# Mutating a minibinder against a CsbD family protein

The target is a CsbD family protein from Nitrospira.

Target sequence: MYNEDQFYGNWKQLKGALKENWGEFTDDDLLAIEGRTDRFEGKLQERYGERKEEVRAWVDEWLENHPYDARDQKN

Starting binder: HESPAARLARILAYIRAILHGIRDILLPRTEDPSEVRSMIAVVRGYQIRLDQEEETEAVRSVKEEAAALLRRIKEKLRRLQ

Folding the sequences together gives this model.
Amino acid sequence: MYNEDQFYGNWKQLKGALKENWGEFTDDDLLAIEGRTDRFEGKLQERYGERKEEVRAWVDEWLENHPYDARDQKN
Amino acid sequence: HESPAARLARILAYIRAILHGIRDILLPRTEDPSEVRSMIAVVRGYQIRLDQEEETEAVRSVKEEAAALLRRIKEKLRRLQ
Repeated sequence: MYNEDQFYGNWKQLKGALKENWGEFTDDDLLAIEGRTDRFEGKLQERYGERKEEVRAWVDEWLENHPYDARDQKN
Repeated sequence: HESPAARLARILAYIRAILHGIRDILLPRTEDPSEVRSMIAVVRGYQIRLDQEEETEAVRSVKEEAAALLRRIKEKLRRLQ
């Protein structure tokens, strides 16, 4: 049984870490993105593509510092 | 001291848990475009992390779950316009 409170806690922390790594969208970027999913995804692809090792480190560090209960749903 | 295979399995399980929480808990309940954009950023980050792994059936399965979820998240963002 997955605990929703545990998920929300993990998500809040994950979102905070995301903002620290990605909070550098300029005002011009935000205007260009406004409601346009393709532009937001394009900006992510550009930044992630130049920072692949940082993305790897970010995911790995998160997992090491925020273990979750591994009660997987059956199949 | 964890083997590379065991580490990958743990990473995959964690990623799937987050994807399922987004799918089942967050996405149905949010009306905030900023929250939806955060979901996109996390899922894209996971996709890039997974693209750095050798393509096993386990890795492919999680990549497919991420792609399907991302499509649904993007649809929701468009509706919130």

All structures and binding effects here are predicted by computation, not measured in a laboratory.

## Leucine in place of Tyr14

Tyr14, in the binder's first helix, hydrogen-bonds to target Trp62 and rests against Trp62, Leu63 and Tyr68. How does leucine compare?

This design is a poorer predicted binder than the starting sequence. No reliable bound arrangement emerges, so the cause is unclear.

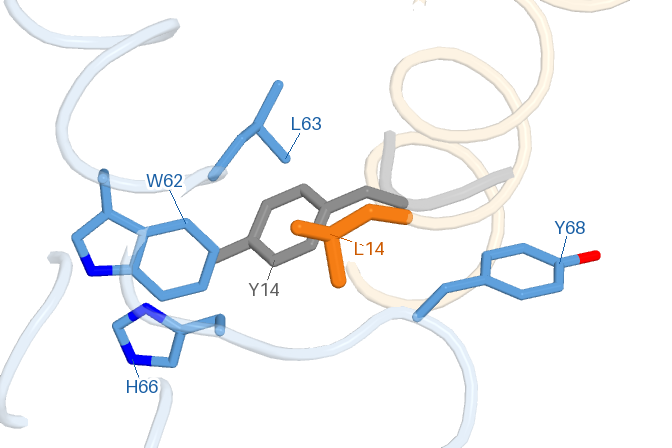
Leucine in place of Tyr14 near Trp62, Leu63 and Tyr68, with the old side chain gray, the new one orange and target residues blue. Throughout, dashed lines are the polar contacts of just the one model drawn; the text goes by what most predictions agree on, which may be fewer bonds.

## Valine in place of Ala17

Ala17, also in helix 1, touches target Tyr68. What does a larger, branched side chain do?

The calculation strongly disfavors it and cannot place the binder with confidence. There may be little room beyond alanine's methyl group.

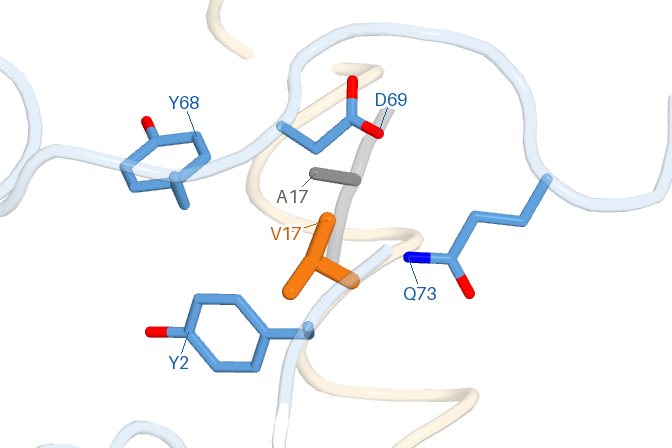
Valine in place of Ala17, near target Tyr2 and Tyr68.

## Serine in place of Tyr14

What if small, polar serine replaces the ring lying against target Trp62, Leu63 and Tyr68?

The modelled interface improves, and this design becomes the parent sequence for further mutations. Ser14 only grazes Leu63, while binder Ile18 gains contact with target Leu14. A small residue may let the helix settle differently, in a way that leucine does not.

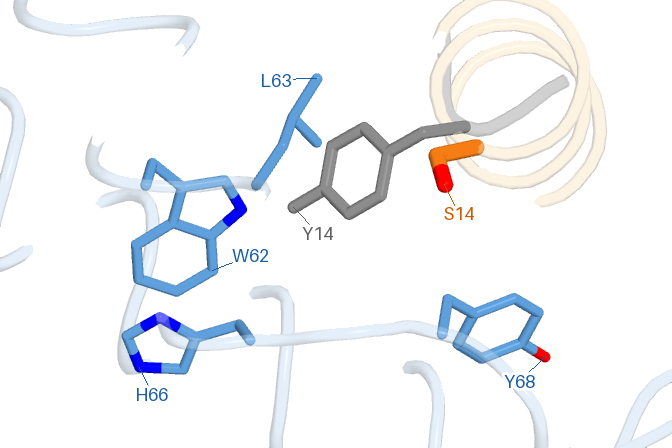
Serine in place of Tyr14, near target Trp62, Leu63 and Tyr68.

## Asparagine in place of Arg44, isoleucine in place of Gly45, methionine in place of Gln52

In helix 2, Arg44 touches target Leu44 and Tyr48 and hydrogen-bonds to Gln45. Gly45 scarcely reaches target Tyr48, Val55 and Val59, while Gln52 hydrogen-bonds to Arg56 and the Lys52 backbone. How do the replacements fare?

The design is expected to be a stronger binder, and all three are carried forward. Asn44 hydrogen-bonds to target Glu41 and Gln45, Ile45 nestles among Leu18, Trp22, Tyr48, Val55 and Trp58, and Met52 lies along Lys52, Glu53 and Arg56. Filling a hydrophobic pocket that glycine left empty plausibly helps, although no mutation is isolated.

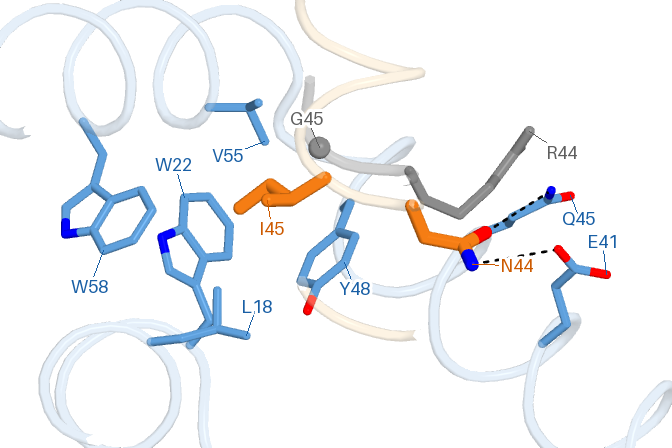
Asparagine in place of Arg44 and isoleucine in place of Gly45, with target Trp22, Glu41, Gln45, Tyr48 and Trp58.

## Arginine in place of Lys74

Lys74, in helix 3, touches target Thr37 and forms a salt bridge with Glu41. Does the choice of positive side chain matter?

The modelled interface is essentially unchanged, so lysine stays. Arginine makes the same contacts, suggesting that either long, positive residue serves.

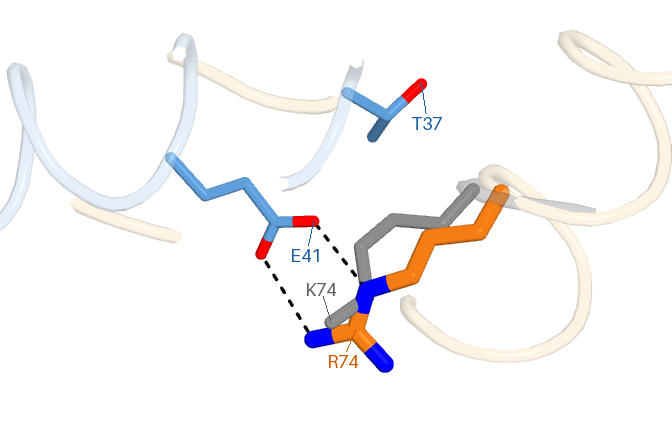
Arginine in place of Lys74, beside target Thr37 and Glu41.

## Phenylalanine in place of Glu35, valine in place of Met39, tyrosine in place of Met52

Along helix 2, Glu35 hydrogen-bonds to target Trp11 and pairs with Lys15, Met39 touches Trp11, and Met52 lies along Lys52, Glu53 and Arg56. What happens when all three change?

The result is far inferior by the score, with no dependable model of the complex. Phenylalanine cannot supply glutamate's polar interactions, but any of the mutations could be responsible.

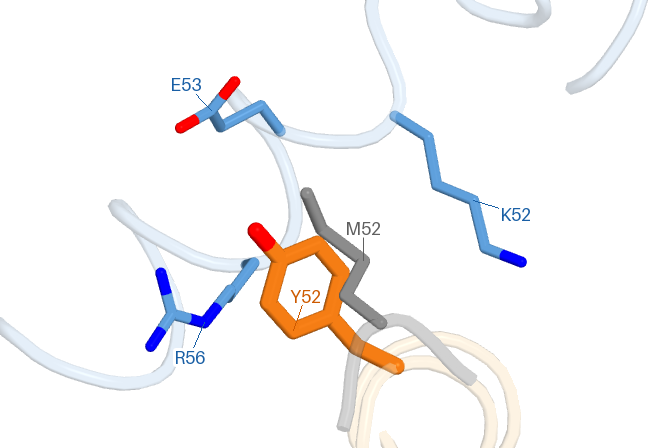
Tyrosine in place of Met52, near target Lys52, Glu53 and Arg56.

## Glutamate in place of Arg10, isoleucine in place of Lys74, serine in place of Arg78

Arg10 in helix 1 pairs with target Glu64. In helix 3, Lys74 pairs with target Glu41 and Arg78 brushes Thr37. What follows from replacing these positive residues?

The modelled interface deteriorates sharply. Glu10 pairs with target Arg71 instead, Ile74 meets Gly35 and Phe40, and Ser78 has no lasting contact. Losing both bridges to target glutamates may shift the binder unfavorably.

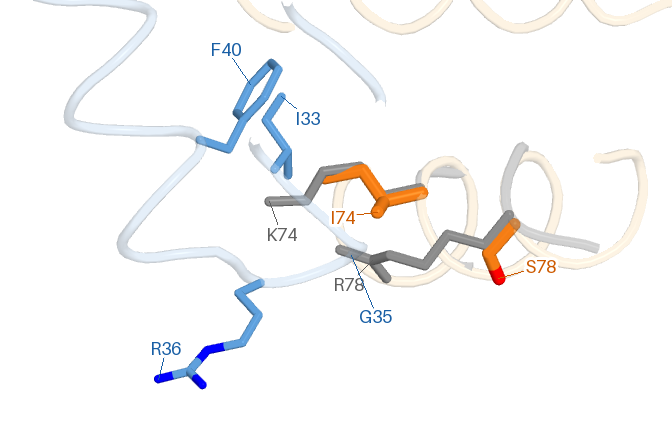
Isoleucine in place of Lys74 and serine in place of Arg78 near target Gly35 and Phe40, with the old binder overlaid on the new pose.

## Phenylalanine in place of Leu26, leucine in place of Tyr46, lysine in place of Arg49

Leu26 in helix 1 touches target Phe7, Tyr8 and Trp11. In helix 2, Tyr46 touches target Val59, and Arg49 lies across Arg56 and Val59 while pairing with Asp60. How do chemically related replacements perform?

They make a much poorer predicted binder. Phe26 and Lys49 keep the old partners, but Leu46 hardly reaches Val59, and binder Ile45 loses target Trp22 and Trp58. Looser hydrophobic packing is a possible cause.

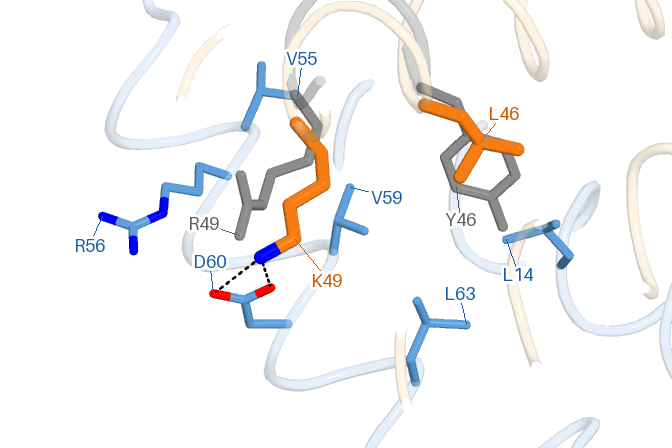
Lysine in place of Arg49 and leucine in place of Tyr46, near target Arg56, Val59 and Asp60.

## Valine in place of Ser14, histidine in place of Met52

In the parent sequence, Ser14 touches target Leu63, and Met52 runs along Lys52, Glu53 and Arg56. What do valine and histidine bring?

A much weaker binder is expected. Val14 adds contact with target Tyr68, and His52 hydrogen-bonds to Arg56 but leaves Glu53. These contacts do not explain the drop, though valine, like leucine, may suit position 14 poorly.

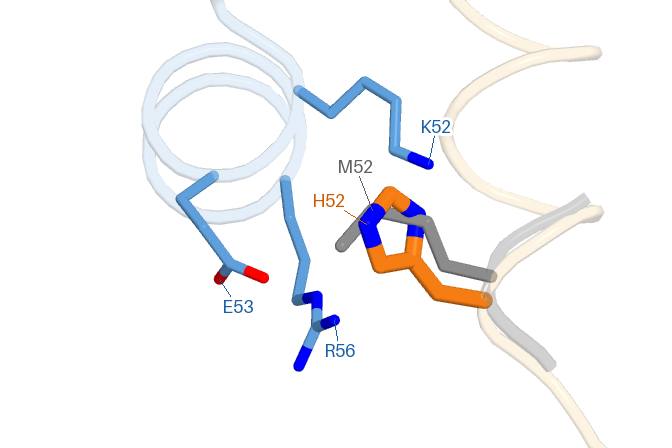
Histidine in place of Met52, beside target Lys52, Glu53 and Arg56.

## Methionine in place of Ile15, aspartate in place of Ser38

Ile15 in helix 1 touches target Leu63, while Ser38 in helix 2 touches Trp11 and Lys15. What is the effect of a flexible chain and an added negative charge?

The calculation favors this design, which becomes the parent sequence. Met15 retains Leu63, and Asp38 retains Trp11 while forming a salt bridge with target Lys19. That charge pairing is a plausible benefit, though methionine may contribute too.

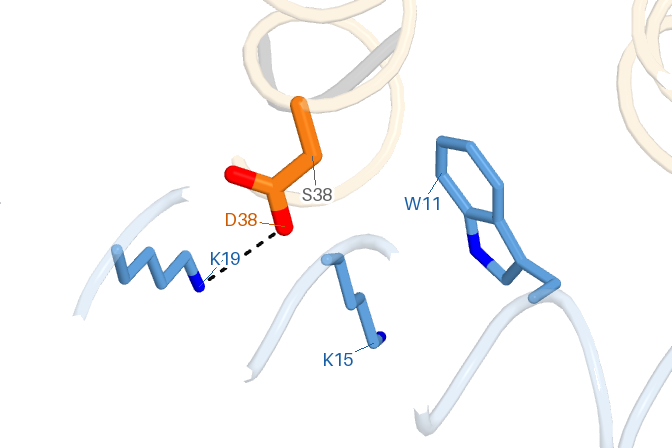
Aspartate in place of Ser38, with target Trp11, Lys15 and Lys19.

## Glutamine in place of Leu26, tyrosine in place of Arg37, leucine in place of Ala41

Leu26 sits against target Phe7, Tyr8 and Trp11. In helix 2, Arg37 touches target Leu30 and Phe40, and Ala41 touches Leu44. How does this combination compare?

It is inferior by the score. Gln26 loses Tyr8, Tyr37 gives up Leu30 but hydrogen-bonds to the Gly35 backbone, and Leu41 adds Leu18 and Tyr48. A polar amide on an aromatic patch, or crowding at position 41, may outweigh the gains.

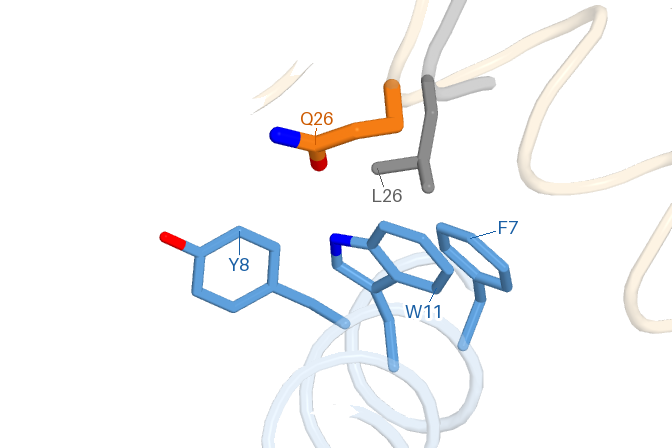
Glutamine in place of Leu26, beside target Phe7, Tyr8 and Trp11.

## Glycine in place of Arg37

Binder Arg37 lies against target Leu30 and Phe40. What happens without its side chain?

The modelled interface deteriorates. Gly37 makes no steady contact, and binder Ala41 loses target Leu44. Arginine's long hydrocarbon stem probably provides useful packing, and glycine may also loosen the helix.

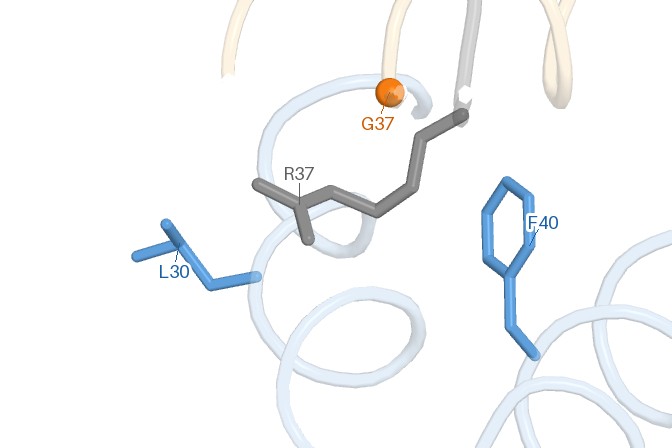
Glycine in place of Arg37, near target Leu30 and Phe40.

## Glutamate in place of Arg29, valine in place of Leu77

Arg29 in helix 1 pairs with target Glu4, and Leu77 in helix 3 touches Thr37. What do a reversed charge and a shorter branch do?

This design is expected to be a weaker binder than the parent sequence. Glu29 finds no stable partner, and Val77 meets target Ile33 instead. Charge repulsion from Glu4 may add to the cost of leaving Thr37.

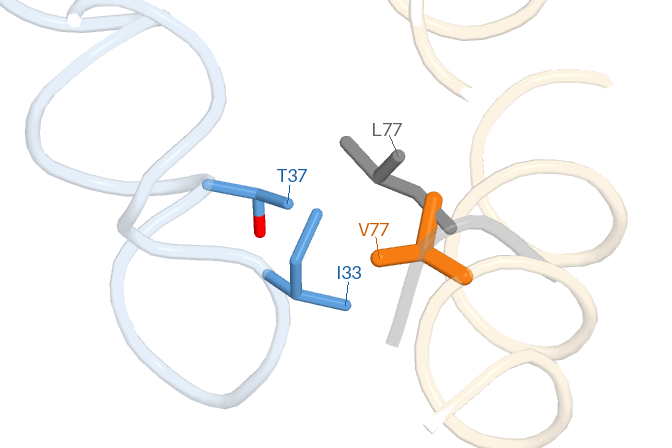
Valine in place of Leu77, with target Ile33 and Thr37.

## Isoleucine in place of Tyr46

Binder Tyr46 now touches both target Val59 and Leu63. How does isoleucine suit this hydrophobic surface?

The calculation disfavors it. Ile46 holds no steady contact with the target. Like leucine earlier, it appears to lack the ring's reach.

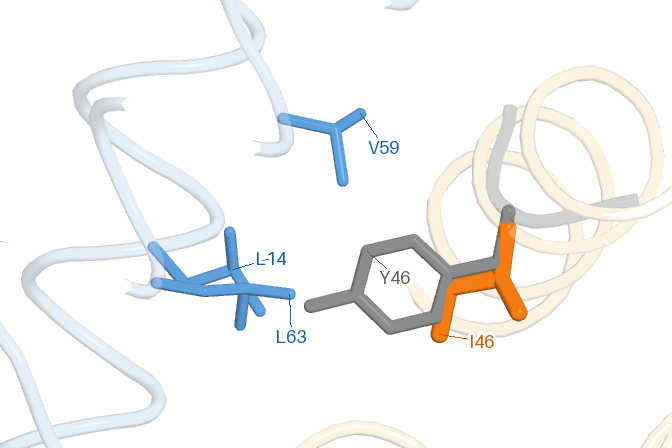
Isoleucine in place of Tyr46, near target Val59 and Leu63.

## Asparagine in place of Ile11 and of Ala41, phenylalanine in place of Met52

Ile11 in helix 1 touches target Asp60 and Glu64, Ala41 touches Leu44, and Met52 touches Lys52, Glu53 and Arg56. What comes of two amides and a ring?

Together they give a poorer predicted binder. Asn11 moves to target Leu63, Asn41 hydrogen-bonds to Tyr48 and reaches Leu18, and Phe52 keeps methionine's partners. Binder Asn44 loses target Glu41, suggesting that the larger residue at 41 may disturb its neighbor.

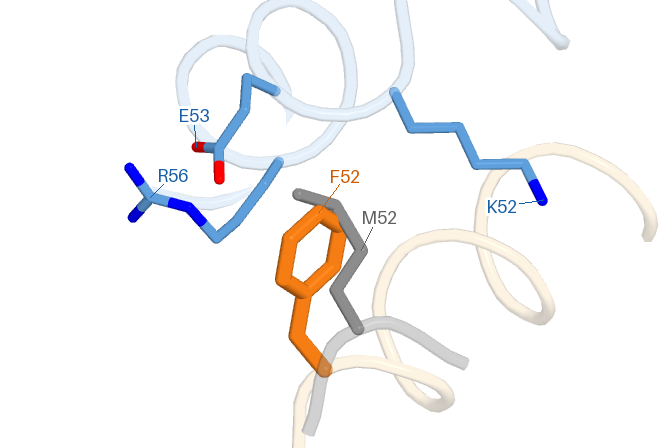
Phenylalanine in place of Met52, beside target Lys52, Glu53 and Arg56.

## Alanine in place of Leu77

Binder Leu77 rests on target Thr37. Does side-chain length matter here?

The alanine design is inferior by the score. Ala77 only skims Thr37, and binder Asp38 and Ile45 lose target Lys19 and Trp22, respectively. Leucine may help steady the whole binder.

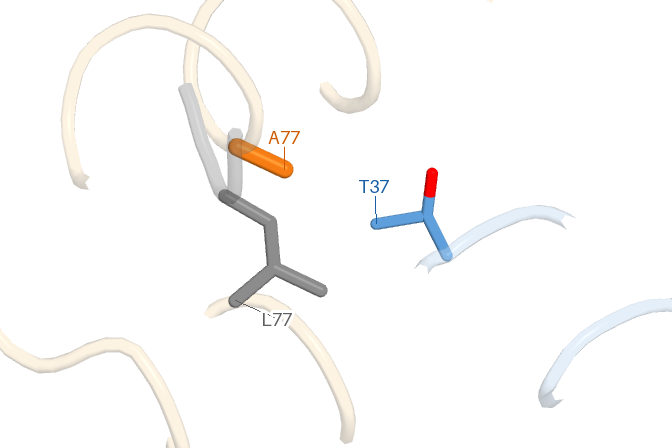
Alanine in place of Leu77, near target Thr37.

## Aspartate in place of Asn44, alanine in place of Arg49, arginine in place of Leu77

Binder Asn44 hydrogen-bonds to target Glu41 and Gln45, Arg49 pairs with Asp60, and Leu77 touches Thr37. How does redistributing charge affect the design?

The modelled interface deteriorates severely. Asp44 keeps only target Leu44, Ala49 keeps only Val59, and Arg77 moves to Leu30. Repulsion between Asp44 and target Glu41 probably compounds the lost hydrogen bonds and salt bridge.

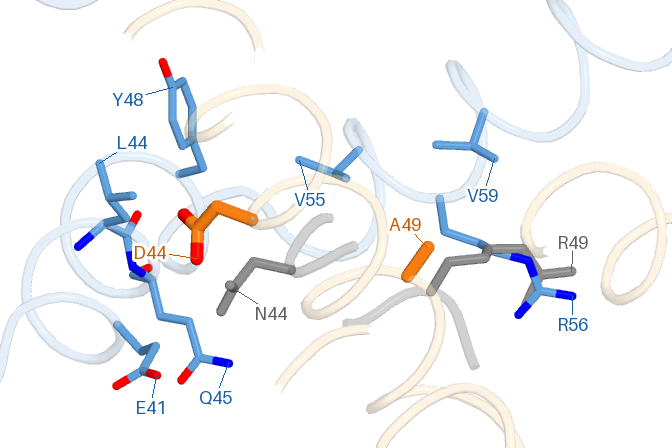
Aspartate in place of Asn44 and alanine in place of Arg49, with target Glu41, Leu44, Gln45 and Val59.

## Isoleucine in place of Leu26, glycine in place of Met52

Leu26 touches target Phe7, Tyr8 and Trp11, and Met52 covers Lys52, Glu53 and Arg56. What happens with a repositioned branch at one site and no side chain at the other?

The pair is disfavored by the calculation. Ile26 loses Tyr8, and Gly52 hardly reaches Arg56. Reduced packing at either site could account for this.

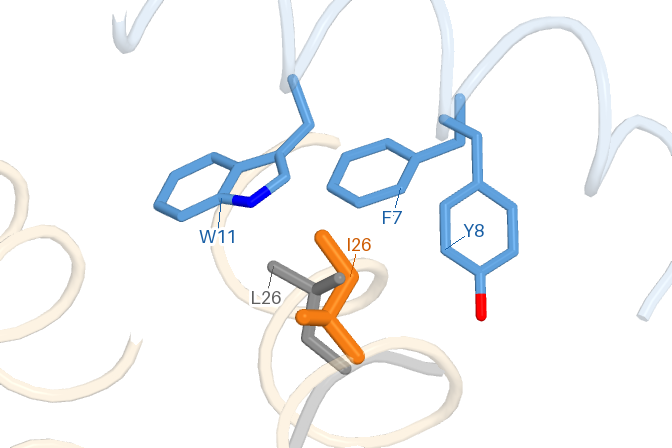
Isoleucine in place of Leu26, beside target Phe7, Tyr8 and Trp11.

## What this target wants from a binder

The best design carries Ser14, Met15, Asp38, Asn44, Ile45 and Met52. It is a far better predicted binder than the starting sequence, with a confidently modelled interface.

Final binder: HESPAARLARILASMRAILHGIRDILLPRTEDPSEVRDMIAVVNIYQIRLDMEEETEAVRSVKEEAAALLRRIKEKLRRLQ

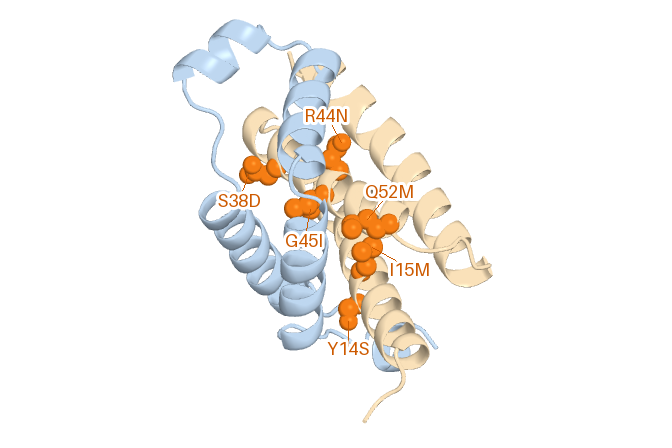
The final complex, with the target pale blue, the binder pale orange and the mutated side chains as orange spheres.

The predictions favor a hydrophobic center built on helix 2: Ile45 in the target's pocket around Trp22 and Trp58, Tyr46 reaching Val59 and Leu63, and Met52 along Arg56. Binder Leu26 covers the target's Phe7, Tyr8 and Trp11, while long side chains at binder positions 37 and 77 reach Phe40 and Thr37.

Around this center, they favor complementary polar groups. Binder Glu35 and Asp38 meet target Lys15 and Lys19, and neutral Asn44 bonds to Glu41 and Gln45. Positive residues at binder positions 10, 29, 49 and 74 face target Glu64, Glu4, Asp60 and Glu41, respectively.

Serine is favored at binder position 14, and alanine at 17 and perhaps 41. The predictions argue against branched hydrophobic residues at 14 and 17, shortening 37, 46 or 77, and placing acids opposite the target's acids. The evidence is firmest at positions 14, 17, 37, 46, 74 and 77, where single mutations isolate the effect.